Q: What is the target, and where is its binding site?

A: The target is protein MIX23, from bilaterian animals. The site is a helical surface that mixes hydrophobic side chains with charged ones, and the binder is a 77-residue minibinder.

Q: The target sequence is: MAGSNLTNVSCADFARFQEALKEMRMIDDKVIYNLNKVVPTTSFKGQVDASQKCEGFYNELSSAYSGRENVIKRCISEVSTSINQLKKEKDQNPDDFKIMKDLRKRQGELRLMQSELNIEEVVKDRTLKVFHEKCRSHYTPPKKDSL

The starting binder is: MSREDRIREELERIFEELVRAFDRNKGAGEEAREEIIEEFAYLLEYFFRRFRYFSDSFARRILLYYFEEFEYLLEDQ

Folding the sequences together gives this model.
């Protein structure tokens, strides 16, 4: 949705990782906005329309959450590898202040990336609360795919 | 343990490490102290950009914790 090819973001550039994740999370805001526009109805046509909209929102959220989780996990893995390389360079150059400073910076970034997995659950809880409040009477998600 | 509790615990752990690094480097000079203060400010900005996702009580608690720790760093000059 927001931006193309966000799954290809460079994990070495923490600012770009943060911007990509922010953009991917805009899906939740868009869905919440549209969910709040769904008007309760008893007509057959209105109920079919609401069911189709709710199904579309669920599929959009499911795809977005899978993509975000995959990006975060990839970046954790890549930064972990970079940290291991910096540790080797530190062992070879133990008095190099720049290597030590880079290592500390990357370790801090890794901790924040790992925290993003926990923050994802908070973001999802907020969105799914609204989704269930508005869509419970119109759509039942597949049991195997529960978010 | 709630999802917010897990995030709070990790944040507190990161801040505790910053405070310990600050204490270890009290005699190292202004540059080392300034870098730790800048990292502290970065963490506040990081959570500020995400506050709308969290409960009000969590957001208030994190801001109070940050405020108390920042004052500690400034007073121990």
């Amino acid at each position: 949705m927001a931006g193309s090819n966000l799954t290809n973001v460079s994990c070495a550039d923490f600012a770009r990782f943060q911007e990509a994740l922010k953009e991917m999370r805009m899906i939740d805001d868009k869905v919440i906005y549209n969910l709040n526009k769904v008007v309760p109805t008893t007509s057959f046509k209105g109920q079919v329309d609401a069911s189709q909209k709710c199904e579309g929102f669920y599929n959009e959220l499911s795809s977005a959450y899978s993509g975000r989780e995959n990006v975060i996990k990839r970046c954790i893995s890549e930064v972990s590898t970079s940290i291991n390389q910096l540790k080797k360079e530190k062992d070879q150059n133990p008095d190099d202040f720049k290597i030590m400073k880079d290592l500390r910076k990357r370790q801090g970034e890794l901790r924040l990336m790992q925290s993003e997995l926990n923050i994802e659950e908070v973001v999802k809880d907020r969105t799914l609360k609204v989704f269930h409040e508005k869509c419970r009477s119109h759509y039942t998600p597949p049991k195997k795919d529960s978010l | 343990m709630s999802r917010e509790d897990r995030i709070r615990e990790e944040l507190e752990r990161i801040f505790e490490e910053l405070v310990r690094a600050f204490d270890r480097n009290k005699g190292a000079g202004e540059e080392a102290r300034e870098e730790i203060i800048e990292e502290f400010a970065y963490l506040l900005e990081y959570f500020f950009r995400r506050f709308r996702y969290f409960s009000d009580s969590f957001a208030r608690r994190i801001l109070l914790y940050y405020f108390e720790e920042f004052e500690y760093l400034l007073e121990d000059q």

How are replacements in the binder judged?

A: Each mutant is compared with the incumbent, the best design so far. All structures and outcomes come from computation, and none is measured in an experiment.

Q: What does glutamate 35 to valine do?

A: The mutant is predicted to bind more weakly. Glu35, on the binder's second helix, forms a salt bridge with the target's Lys101. Valine packs against that lysine but cannot pair with its charge, which probably accounts for the loss. The starting design remains the incumbent.

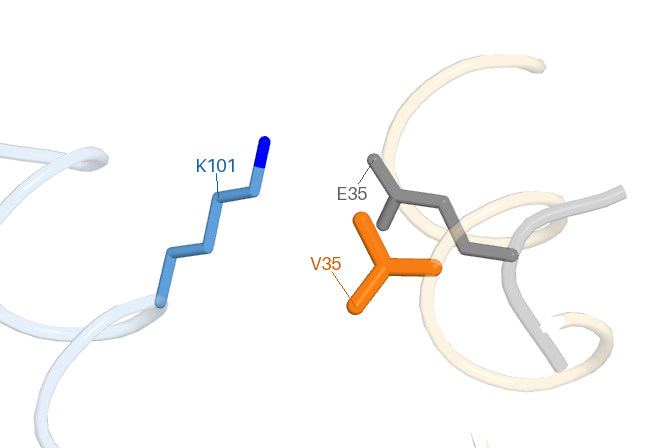
Glutamate 35 to valine beside the target's Lys101, with the old side chain gray, the new one orange and target residues blue. These views use one predicted model apiece and draw its polar contacts as dashes; the text follows the consensus of the predictions, so the two can differ.

Q: And arginine 20 to alanine, on the first helix?

A: This is predicted to be very damaging, so it is dropped. Arg20 has no lasting contact with the target, yet the mutant cannot be placed with confidence. The contacts do not explain the result.

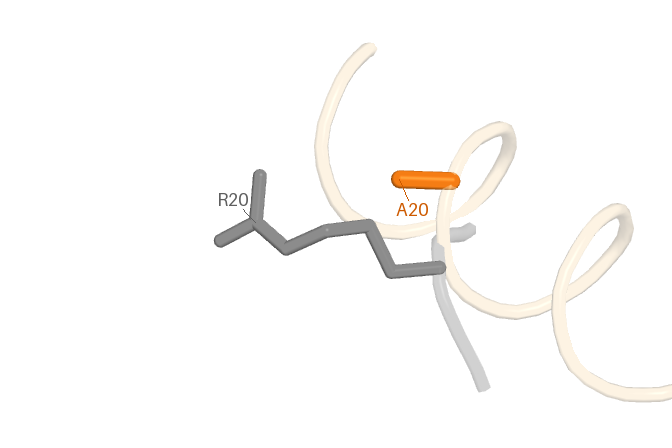
Arginine 20 to alanine, laid onto the incumbent's pose, with no target residue near enough to draw.

Q: What about arginine 3 to proline?

A: The mutant is predicted to bind far more tightly and becomes the incumbent. Arg3, at the start of the first helix, packs against the target's Glu121 and Asp125 and forms salt bridges with both. Proline instead rests on Glu121 and Val122, while the binder's Arg6 picks up a salt bridge to Glu121. Proline fits well in a helix's first turn, and its rigid ring may steady this end against the target.

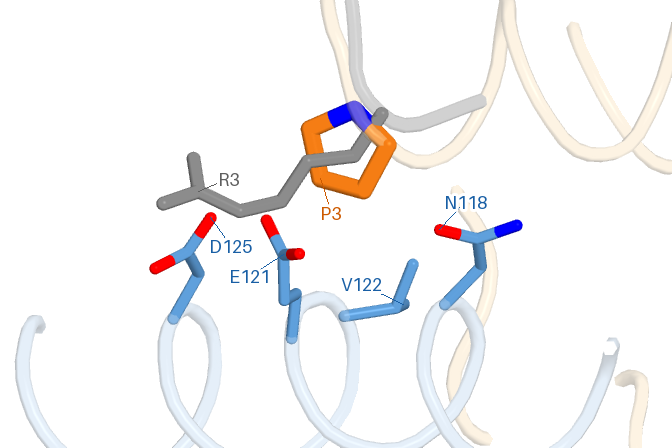
Arginine 3 to proline, with the target's Asn118, Glu121, Val122 and Asp125.

Q: How does arginine 52 to asparagine fare?

A: Much weaker binding is predicted, and Arg52 stays. This second-helix arginine forms a salt bridge with the target's Asp29, although it also lies near the like-charged Arg126. Asparagine makes a backbone hydrogen bond with Arg126 but gives up the bridge. Among other shifts, the binder's Tyr46 leaves the target's Phe14 and Gln18, and Phe47 leaves the target's Leu112. The Asp29 pairing seems to help hold this helix in position.

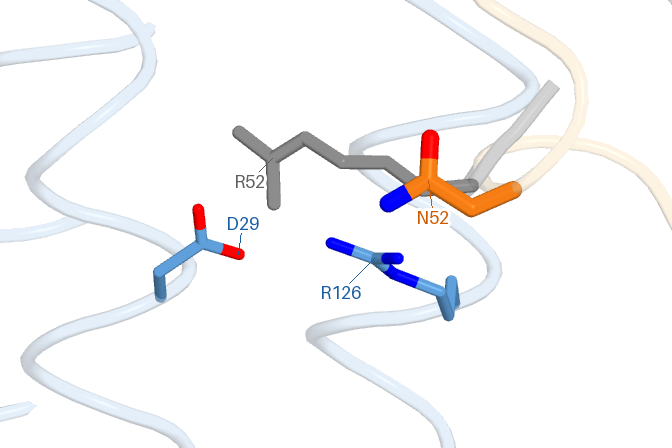
Arginine 52 to asparagine, with the target's Asp29 and Arg126.

Q: What happens with glutamate 10 to proline?

A: The prediction is that it is damaging, and the incumbent stands. Glu10 hydrogen-bonds to the target's Ser115, whereas proline finds no stable contact. This position lies well inside the first helix, where proline's lack of a backbone amide hydrogen is likely to distort the structure.

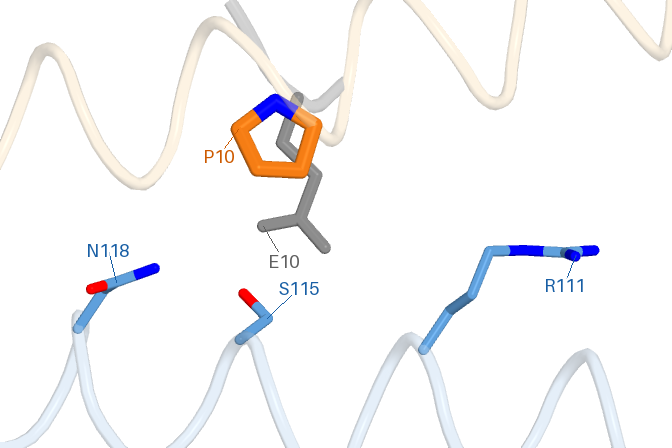
Glutamate 10 to proline, with the target's Arg111, Ser115 and Asn118.

Q: And glutamate 39 to aspartate?

A: That mutant is predicted to bind far more weakly and is set aside. Glu39, on the second helix, only grazes the target's Arg104. Aspartate forms a salt bridge with it, but the binder shifts, and its Leu43 and Phe47 come off the target's Leu112. The shorter acid may gain its charge pair at the expense of more valuable hydrophobic packing.

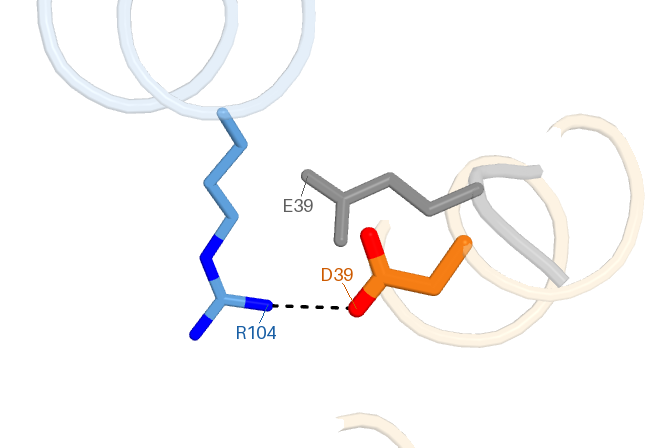
Aspartate replacing glutamate 39 near the target's Arg104, with the old binder laid onto the new pose.

Q: What is the effect of tyrosine 42 to tryptophan?

A: Binding is predicted to weaken, so tyrosine is retained. From the second helix, Tyr42 lightly brushes the target's Phe14, Gln18 and Leu112. The larger tryptophan packs against Phe14 and Leu112, and the binder's Phe54 gains contact with the target's Ile119. The added packing brings no benefit, and the contacts do not show why.

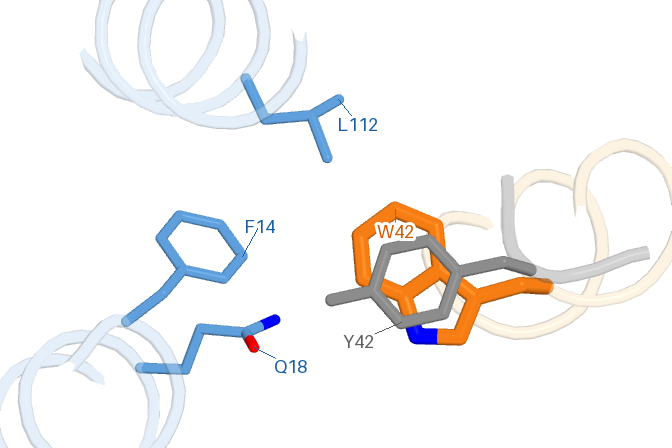
Tyrosine 42 to tryptophan, with the target's Phe14, Gln18 and Leu112.

Q: What about proline 3 to isoleucine?

A: It is predicted to be severely damaging, and Pro3 is kept. Proline sits against the target's Glu121 and Val122, while the isoleucine mutant has no reliable placement. Since both arginine and isoleucine do worse, proline's compact shape or constrained backbone probably matters more here than charge or hydrophobicity alone.

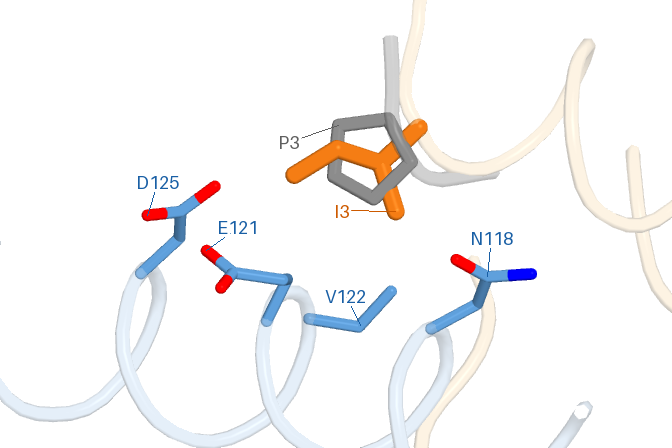
Proline 3 to isoleucine, with the target's Asn118, Glu121, Val122 and Asp125.

Q: How does arginine 6 to tyrosine compare?

A: The mutant is predicted to bind much more weakly and is discarded. Arg6, on the first helix, packs against and hydrogen-bonds to the target's Asn118, besides pairing with Glu121. With tyrosine, no dependable pose emerges. A stiff, neutral ring may fit this polar spot less well than a flexible, charged chain.

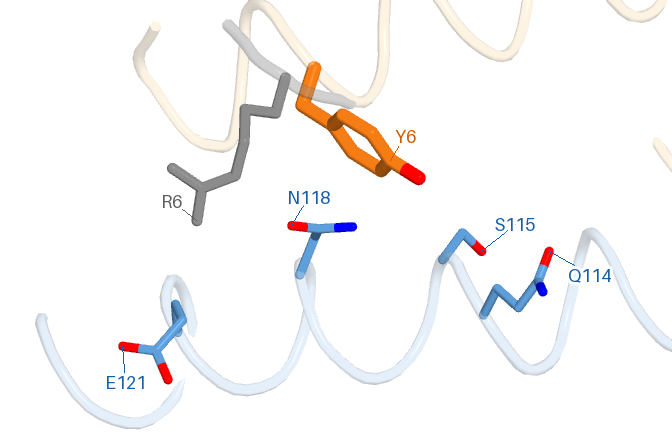
Arginine 6 to tyrosine, with the target's Gln114, Ser115, Asn118 and Glu121.

Q: And phenylalanine 54 to isoleucine?

A: This is predicted to be highly damaging, leaving the incumbent in place. Phe54, in the loop after the second helix, lies against the target's Val122. The mutant's position on the target is uncertain. Isoleucine is also hydrophobic, so the reach or flat face of the aromatic ring may be what counts.

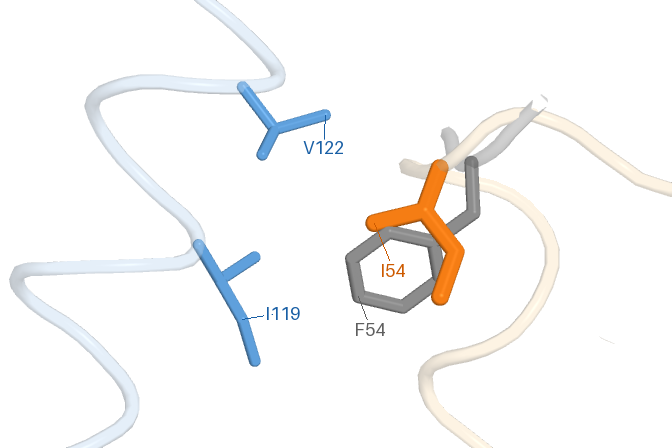
Phenylalanine 54 to isoleucine, with the target's Ile119 and Val122.

Q: What does glutamate 10 to isoleucine do?

A: It is predicted to be tolerated, with essentially no change, and Glu10 stays. The hydrogen bond to the target's Ser115 gives way to packing on Arg111, Gln114 and Ser115. Other contacts rearrange too, with the binder's Phe54 moving from the target's Val122 to Ile119. The hydrogen bond thus looks replaceable, which suggests that proline's problem here is its backbone.

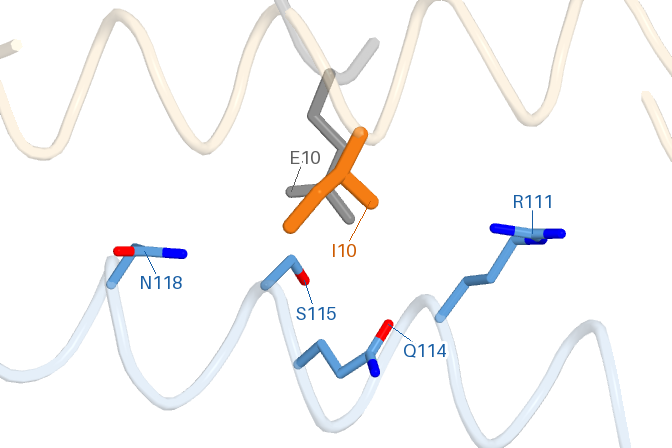
Glutamate 10 to isoleucine, with the target's Arg111, Gln114, Ser115 and Asn118.

Q: What about isoleucine 7 to leucine?

A: The replacement is predicted to be advantageous, and this mutant, which also carries Pro3, becomes the incumbent. Ile7, on the first helix, packs against the target's Asn118 and Ile119. Leucine, which branches farther from the backbone, meets Ile119 and Val122, plausibly a better hydrophobic match. Nearby, the binder's Pro3 reaches Asp125, Glu4 packs on Val122, and Glu10 hydrogen-bonds to Asn118. The gain comes even though the binder's Arg6 loses its hydrogen bond and salt bridge, and its Glu17 loses a bridge to the target's Arg111.

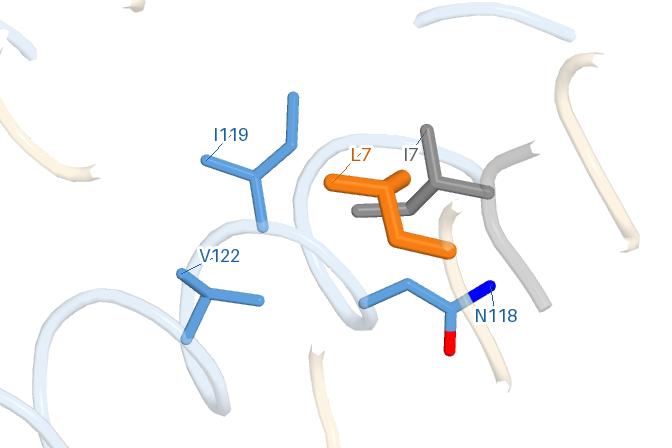
Isoleucine 7 to leucine, with the target's Asn118, Ile119 and Val122.

Q: How does glutamate 39 to methionine fare?

A: Far weaker binding is predicted, and glutamate is kept. Glu39 now just skims the target's Arg104 and Arg111, and the methionine mutant yields no trustworthy pose. Taken with the aspartate result, this suggests that both negative charge and length matter beside these arginines, despite the light contact.

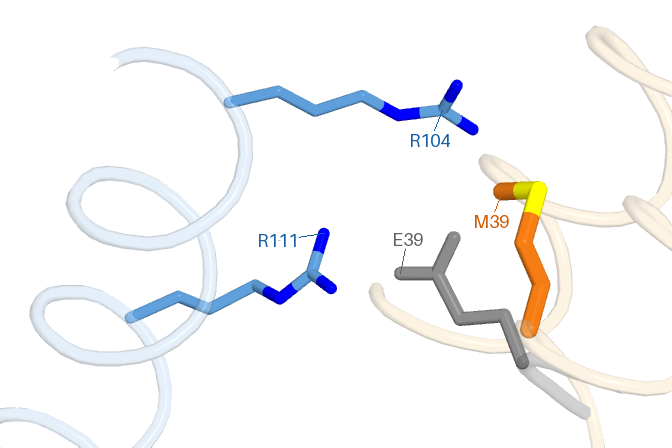
Glutamate 39 to methionine, laid onto the incumbent's pose, with the target's Arg104 and Arg111.

Q: What does glutamate 35 to valine do in the current incumbent?

A: It is again predicted to bind more weakly and is not adopted. Here Glu35 forms its salt bridge with the target's Arg104. Valine hardly reaches that residue, and the binder's Leu43 loses its packing on the target's Leu112. In both backgrounds, an acid appears to suit this basic stretch better.

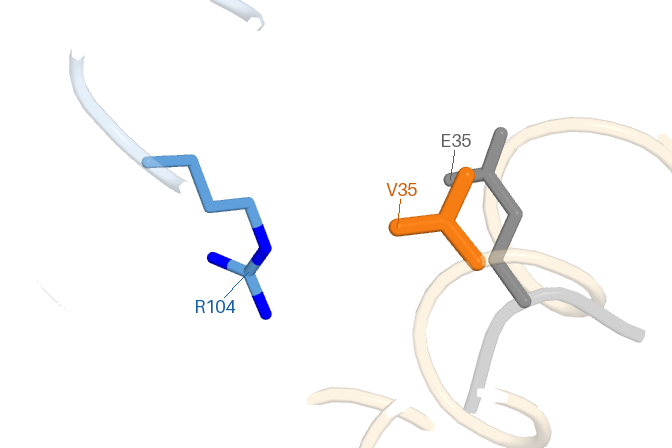
Glutamate 35 to valine, with the target's Arg104.

Q: And isoleucine 14 to lysine?

A: A strongly damaging effect is predicted, so Ile14 remains. This first-helix residue packs against the target's Arg111, and with lysine the complex cannot be modelled confidently. Lysine probably brings a repelling positive charge next to the arginine while removing a useful nonpolar surface.

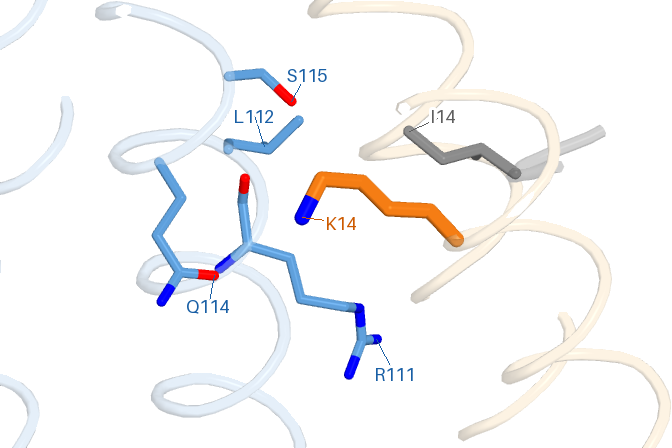
Isoleucine 14 to lysine, with the target's Arg111, Leu112, Gln114 and Ser115.

Q: What happens with phenylalanine 47 to methionine?

A: The mutant is predicted to bind more weakly, and the incumbent holds. Phe47, on the second helix, spans the target's Leu112, Ser115 and Ile119, while methionine keeps only Ile119. The binder's Tyr42 gains packing on the target's Phe14, but Leu43 slips off Leu112. A broad ring seems to cover this patch better than a slender chain.

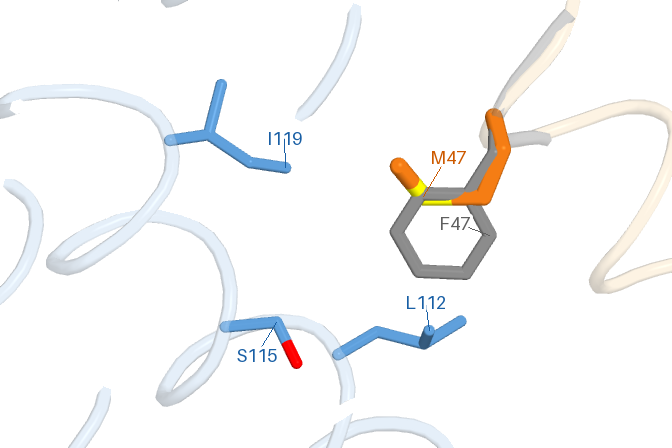
Phenylalanine 47 to methionine, with the target's Leu112, Ser115 and Ile119.

Q: Which design is best overall?

A: The one carrying arginine 3 to proline and isoleucine 7 to leucine. It is predicted to bind far more tightly than the starting design, with a confidently modelled interface.

Its sequence is: MSPEDRLREELERIFEELVRAFDRNKGAGEEAREEIIEEFAYLLEYFFRRFRYFSDSFARRILLYYFEEFEYLLEDQ

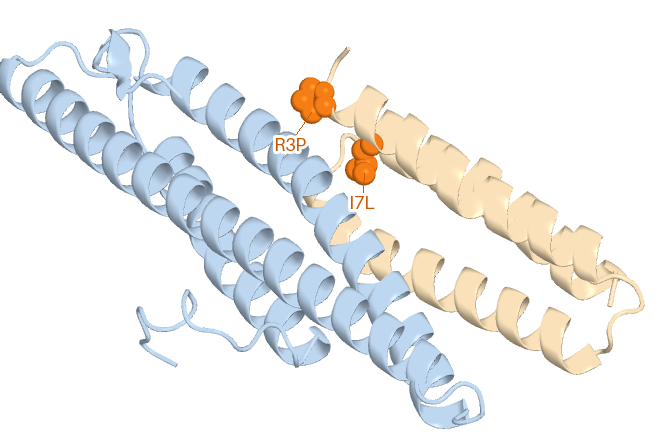
The final complex, with the target pale blue, the binder pale orange and the side chains that differ from the start as orange spheres.

Q: What does this target want from a binder?

A: The predictions favor hydrophobic coverage of the target's Leu112, Ile119, Val122 and Val123. The binder supplies it with Pro3 and Leu7 on the first helix, Tyr42, Leu43, Tyr46, Phe47 and Tyr53 on the second, and Phe54 in the loop. Shape matters: proline is preferred at 3, leucine at 7, tyrosine at 42 and phenylalanine at 47 and 54. Position 14 favors isoleucine against the target's Arg111, while 10 accepts glutamate or isoleucine.

Around that core, they favor glutamates at binder positions 35 and 39 near the target's Arg104, and arginine at 52 for the target's Asp29. The binder's Arg50 also pairs with the target's Glu116, though no mutant tests it. Arg6 and Arg20 are best kept, even though neither has a firm target contact in the final model.

The predictions argue against proline inside the first helix, lysine facing the target's Arg111, and any new salt bridge that comes at the cost of packing on the target's Leu112.